Designing a minibinder for a Shewanella DUF1285 domain-containing protein

Target sequence: MPELEPAAQLRQITQGAQLCDEAPLFHIDNQGRWFYRGEPLPDKFCRLFATILHHKSEGYLLMTPVETVRVEVVEFPFIINDYEEAQDGQFTLTSSIGTQFQVASRDMFVVDEAAISVSLARGLSAKLGRACYYRFIEQYLLNQDGDAN

Starting binder: MSKKEIIEKLAEEVEDLKEELKEMMKKNPNDEKKTKMYREIWRLLNHLLDYLEEELEKEEEEEEEEEEERR

All structures and binding changes here are computed predictions, not laboratory measurements.

Problem 1. How does the starting binder fare with M37I, I41L and E63R in its second helix?

Solution. It ranks worse, so the start remains the incumbent. Binder position 37 trades the target's L41 for R37, and position 41 leaves the target's F45 and F49 for Y36 as the binder shifts. Position 63 makes no steady contact either way. Lost hydrophobic packing is a plausible cause.

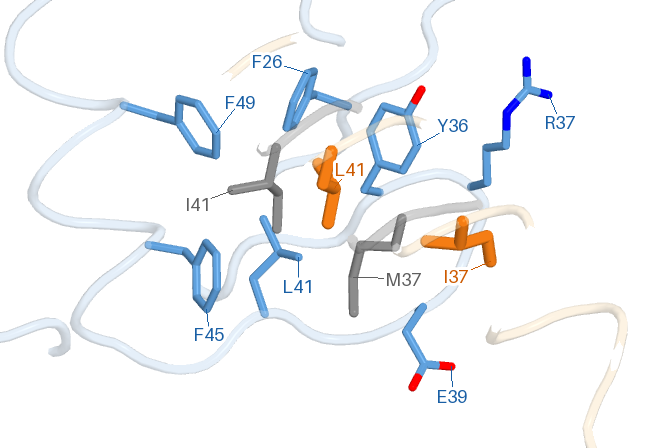
M37I and I41L near target Y36, L41, F45 and F49, with old side chains gray, new ones orange and target residues blue. The close-ups each come from a single predicted structure, whose polar contacts are dashed; a bond that most other predictions lack is treated as absent in the text.

Problem 2. What follows from L10F in the first helix and I41V in the second?

Solution. The ranking holds about level, and neither swap is kept. F10 reaches the target's L48, where leucine had no steady contact. Valine, smaller than isoleucine but similarly branched, still rests against the target's F45 and F49.

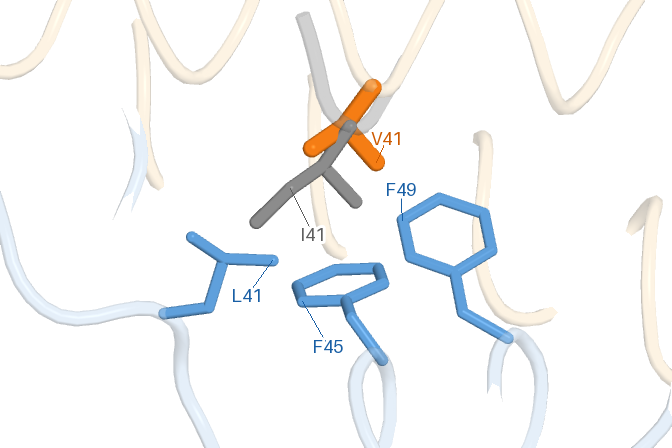
I41V beside target L41, F45 and F49.

Problem 3. What do L10K and K33Y do to the incumbent?

Solution. It ranks about the same, so the start stays. Neither leucine nor lysine at binder position 10 engages the target steadily. Y33 only grazes the target's E39, against which lysine lay, suggesting that this packing contributes little.

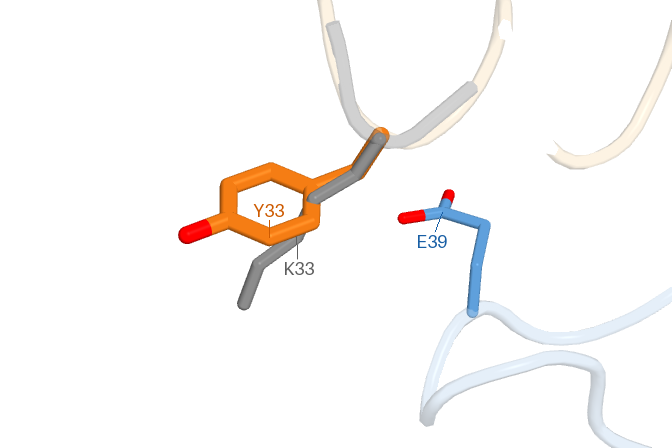
K33Y beside target E39.

Problem 4. How does I41V fare with L44W, one helical turn away?

Solution. The pair ranks far worse and is dropped. No reliable binding pose emerges. The incumbent's L44 fits against the target's F26 and F49. Since I41V was tolerated in trial 2, the likelier cause is tryptophan crowding that aromatic patch.

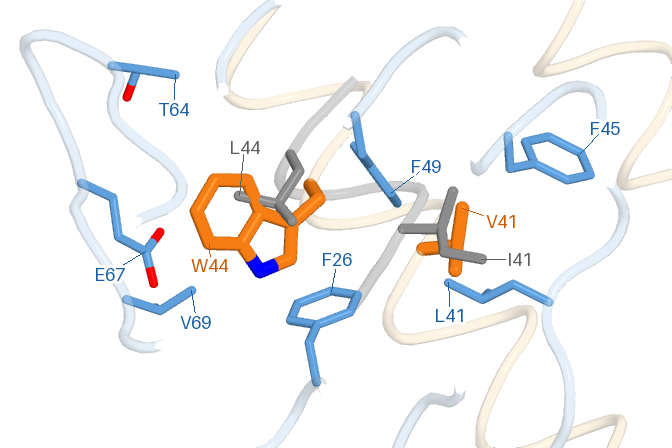
L44W and I41V among target F26, F45 and F49.

Problem 5. What happens with L10F, E20D and K33R?

Solution. This trial ranks better, and all three swaps enter the incumbent. R33 forms a salt bridge with the target's E39 and a hydrogen bond to the backbone of its R37, where lysine only packed on E39. The shorter D20 keeps the salt bridge to the target's K44 without lying against it, and F10 has no steady partner. Arginine's new polar bonds may explain the gain, though no trial isolates them.

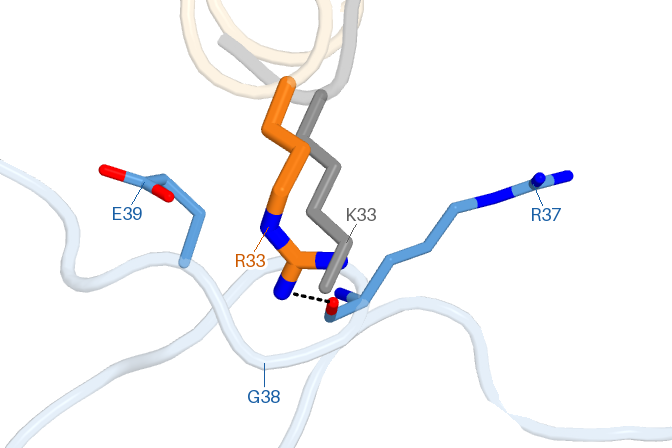
K33R beside target R37, G38 and E39.

Problem 6. How do tyrosines fare in the second helix, as R33Y and I41Y?

Solution. They rank far worse, and the incumbent stands. The binder has no dependable pose. R33Y removes the charge that paired with the target's E39, while I41Y puts a large ring where isoleucine met the target's L41, F45 and F49. Y33 was tolerated in trial 3, which makes crowding at 41 the stronger suspect.

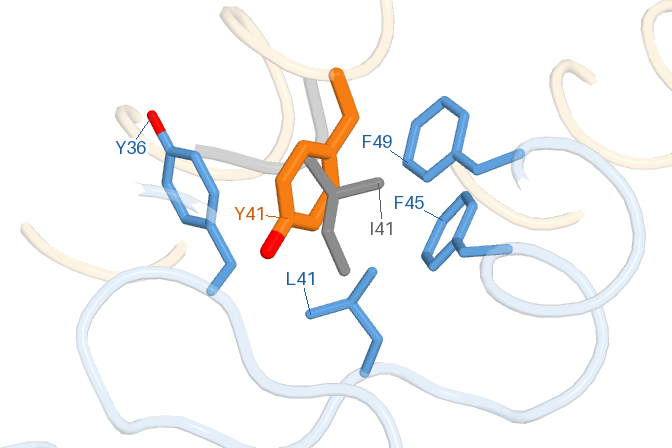
I41Y among target L41, F45 and F49.

Problem 7. Where do E15Y in the first helix and K36R in the second leave the design?

Solution. It ranks better, and both swaps are carried forward. Binder position 15 has no steady contact before or after. R36 remains near the target's like-charged R37, as lysine was, but now packs against it and the target's Y36. Arginine's flat end group can stack on such side chains, perhaps outweighing the repulsion. The binder's L48 also regains the target's I52, a contact lost in trial 5.

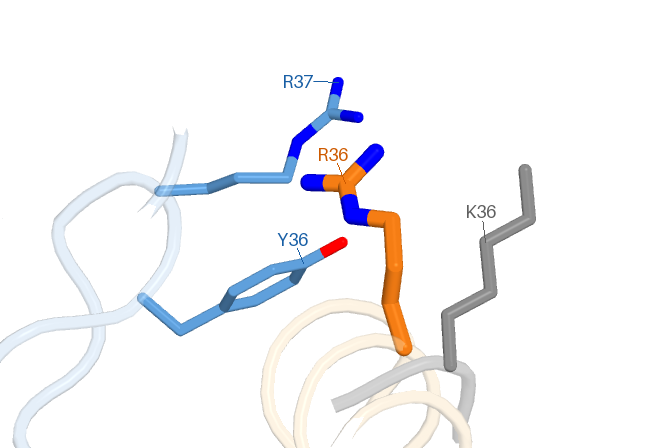
K36R beside target Y36 and R37.

Problem 8. What is the effect of L17F and H47L, one in each helix?

Solution. The result ranks far worse and is set aside. Binder position 17 still meets the target's K44, F45 and L48, and position 47 its T64, V66 and E67. The binder's V14 loses the target's L48, but the contacts hardly explain so large a fall.

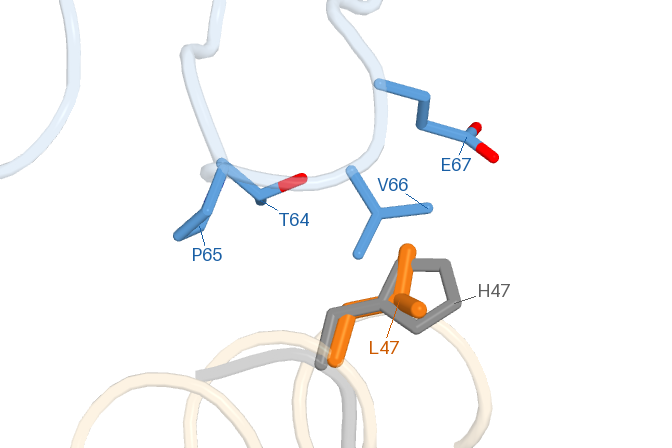
H47L beside target T64, V66 and E67.

Problem 9. How does M37I fare alongside E40D?

Solution. This pair ranks worse, leaving the incumbent in place. I37 picks up the target's R37 but misses P40 and L41, which the longer methionine reached. D40 gains a hydrogen bond to the target's Y36 and a salt bridge to R37, yet lets go of F26. The new polar bonds apparently do not repay the lost packing.

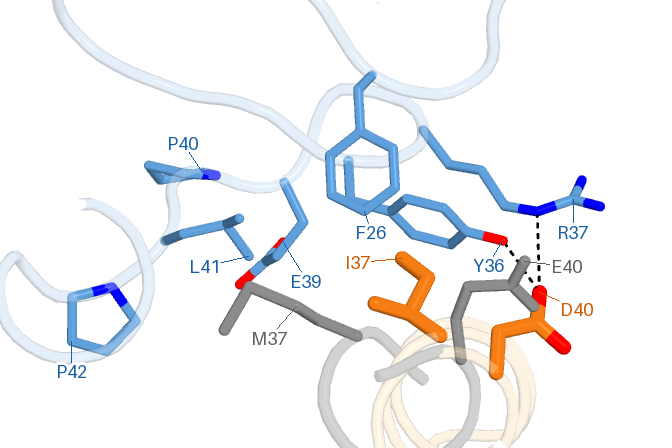
M37I and E40D near target F26, Y36, R37 and L41.

Problem 10. What comes of combining L17A, D20E and M37I?

Solution. The combination ranks far worse and is discarded. The binder shifts, its small A17 loses the target's L48, and I37 again misses the target's P40 and L41. E20 retains the salt bridge to the target's K44, so thinner packing seems the likelier cause.

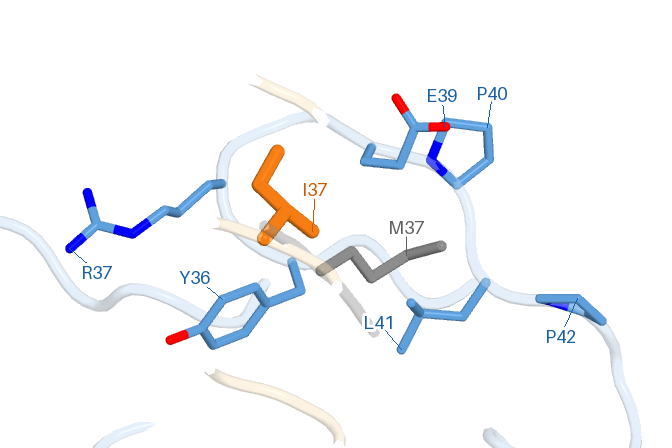
M37I near target Y36, E39, P40 and L41.

Problem 11. How do E8K, L17A and I41L compare with the incumbent?

Solution. They rank worse, and none is kept. Binder position 8 makes no steady contact either way. A17 holds only the target's F45, giving up K44 and L48. Leucine at 41 keeps isoleucine's partners and adds the target's F26, while the binder's H47 loses T64 and E67. Alanine may be too short for position 17.

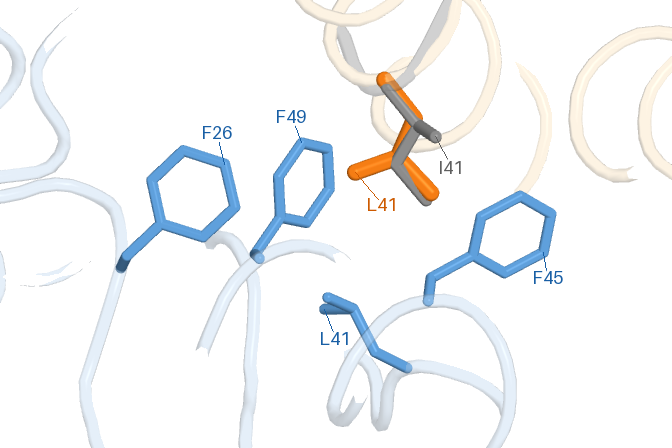
I41L among target F26, L41, F45 and F49.

Problem 12. What happens when E40D is paired with E13A in the first helix?

Solution. The design ranks far worse, so the incumbent remains. Binder position 13 has no steady partner in either form. D40 again hydrogen-bonds to the target's Y36 and loses F26, and the binder shifts, shedding contacts with the target's G38, T64 and I52. Glutamate's extra length may help seat the helix.

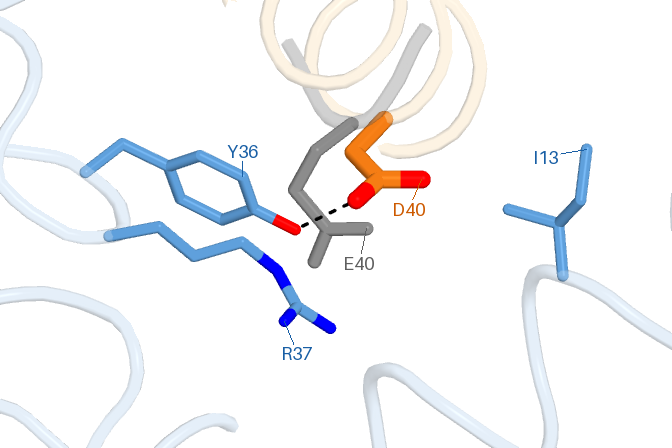
E40D near target Y36 and R37, with the old binder laid onto the new pose.

Problem 13. How does the second helix take R43T, L45N and L48M?

Solution. This variant ranks far worse and is rejected. It finds no credible pose. In the incumbent, R43 forms a salt bridge with the target's E67, L45 meets its F45, and L48 meets its I52. Losing the charge pair or placing polar asparagine against an aromatic ring could each be costly.

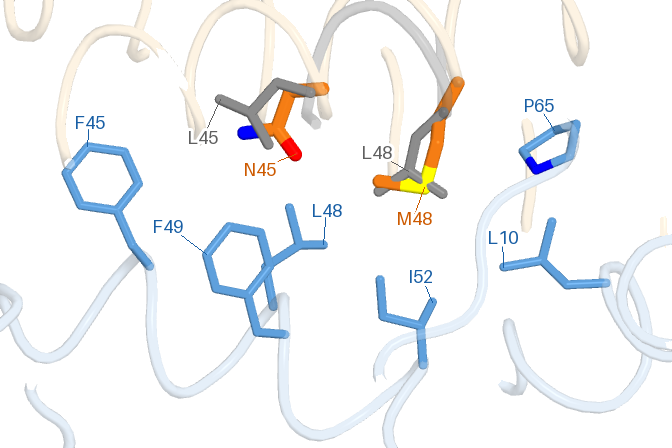
L48M and L45N near target F45, F49 and I52, with the variant laid onto the earlier pose.

Problem 14. What results from swapping methionines, with M24K and M37I?

Solution. A far worse ranking leaves the incumbent unchanged. The model cannot place the binder with confidence. M24 lay against the target's P42, K44 and F45, so lysine would bring a positive charge to a largely nonpolar patch beside another lysine. That may compound the shorter reach of I37 seen earlier.

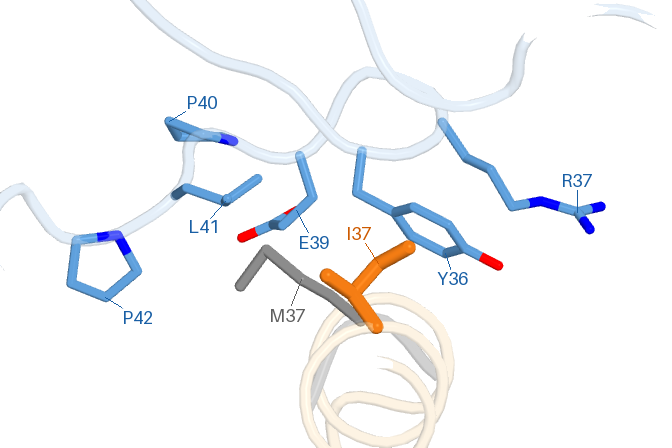
M37I near target Y36, P40 and L41, with the variant laid onto the earlier pose.

Problem 15. How do D20W and R36K fare together?

Solution. They rank far worse and are not adopted. W20 covers the target's P42, K44 and F45 but forfeits the salt bridge, and the binder's M24 loses P42 and F45. K36 only brushes the target's Y36, where arginine packed. Tryptophan seems to displace a neighbour's contacts, though either swap could contribute.

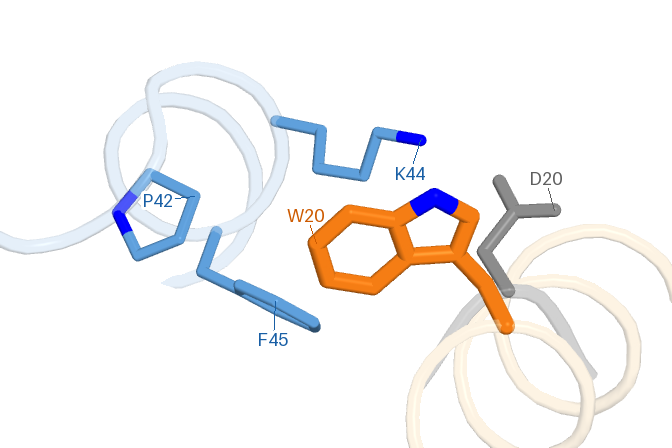
D20W beside target P42, K44 and F45.

Problem 16. What do D20E, K34G and Y51L bring?

Solution. The trial ranks far worse, and the incumbent stays. No trustworthy pose remains. Glutamate at 20 has bridged to the target's K44 before, so suspicion falls on the others. K34G removes a salt bridge to the target's E39 and may loosen the helix, while Y51L removes the ring that met the target's L10, I13 and P65.

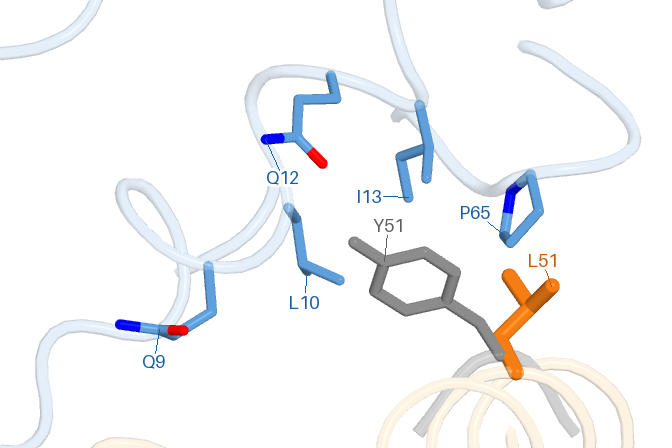
Y51L near target L10, I13 and P65, with the variant laid onto the earlier pose.

Problem 17. How does the incumbent respond to I7Y, L21Q and M37V?

Solution. It ranks far worse, and the swaps are dropped. The pose becomes too uncertain to read. The binder's I7 only skimmed the target's Q9, but L21 rested on its F45 and M37 spanned Y36, E39, P40 and L41. Polar glutamine and short valine plausibly weaken that packing.

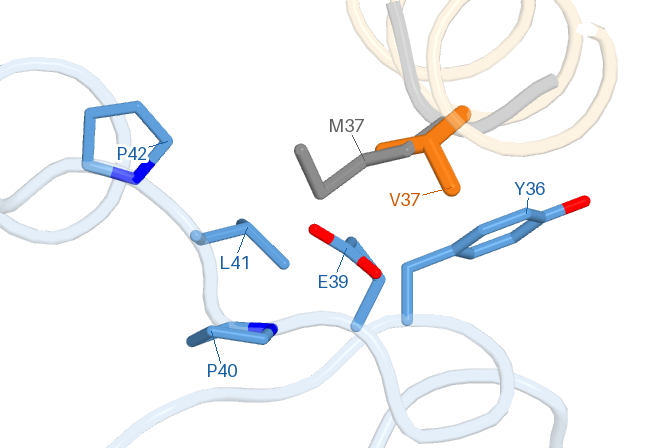
M37V near target Y36, P40 and L41, with the variant laid onto the earlier pose.

The best design overall comes from trial 7 and carries L10F, E15Y, E20D, K33R and K36R. It ranks far better than the start, with a confidently predicted interface.

Final binder: MSKKEIIEKFAEEVYDLKEDLKEMMKKNPNDERKTRMYREIWRLLNHLLDYLEEELEKEEEEEEEEEEERR

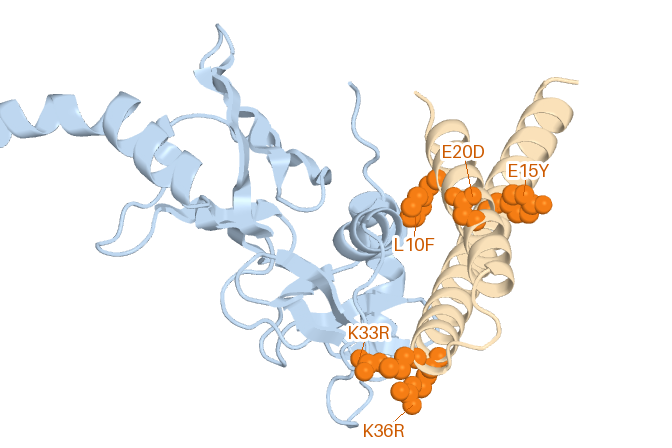
The final complex, with the target pale blue, the binder pale orange and side chains differing from the start as orange spheres.

The predictions favor a closely fitted hydrophobic core. Binder L17, L21, M24, I41, L44 and L45 cover the target's F26, F45, L48 and F49, while a long, flexible M37 reaches its P40 and L41. Binder L48 and Y51 extend the packing to the target's I52 and P65, and H47 lies against its T64, V66 and E67.

Around that core, they favor an acid at binder position 20 for the target's K44, R33 and K34 for its E39, and R43 for its E67. Binder R36 and E40 suit the target's Y36, with glutamate long enough to reach F26.

The predictions argue against large aromatics at binder positions 17, 20, 41 and 44, shorter side chains at 17, 37 and 40, and polar replacements at 21, 24 and 45. Because every trial combines swaps, each of these preferences is an inference.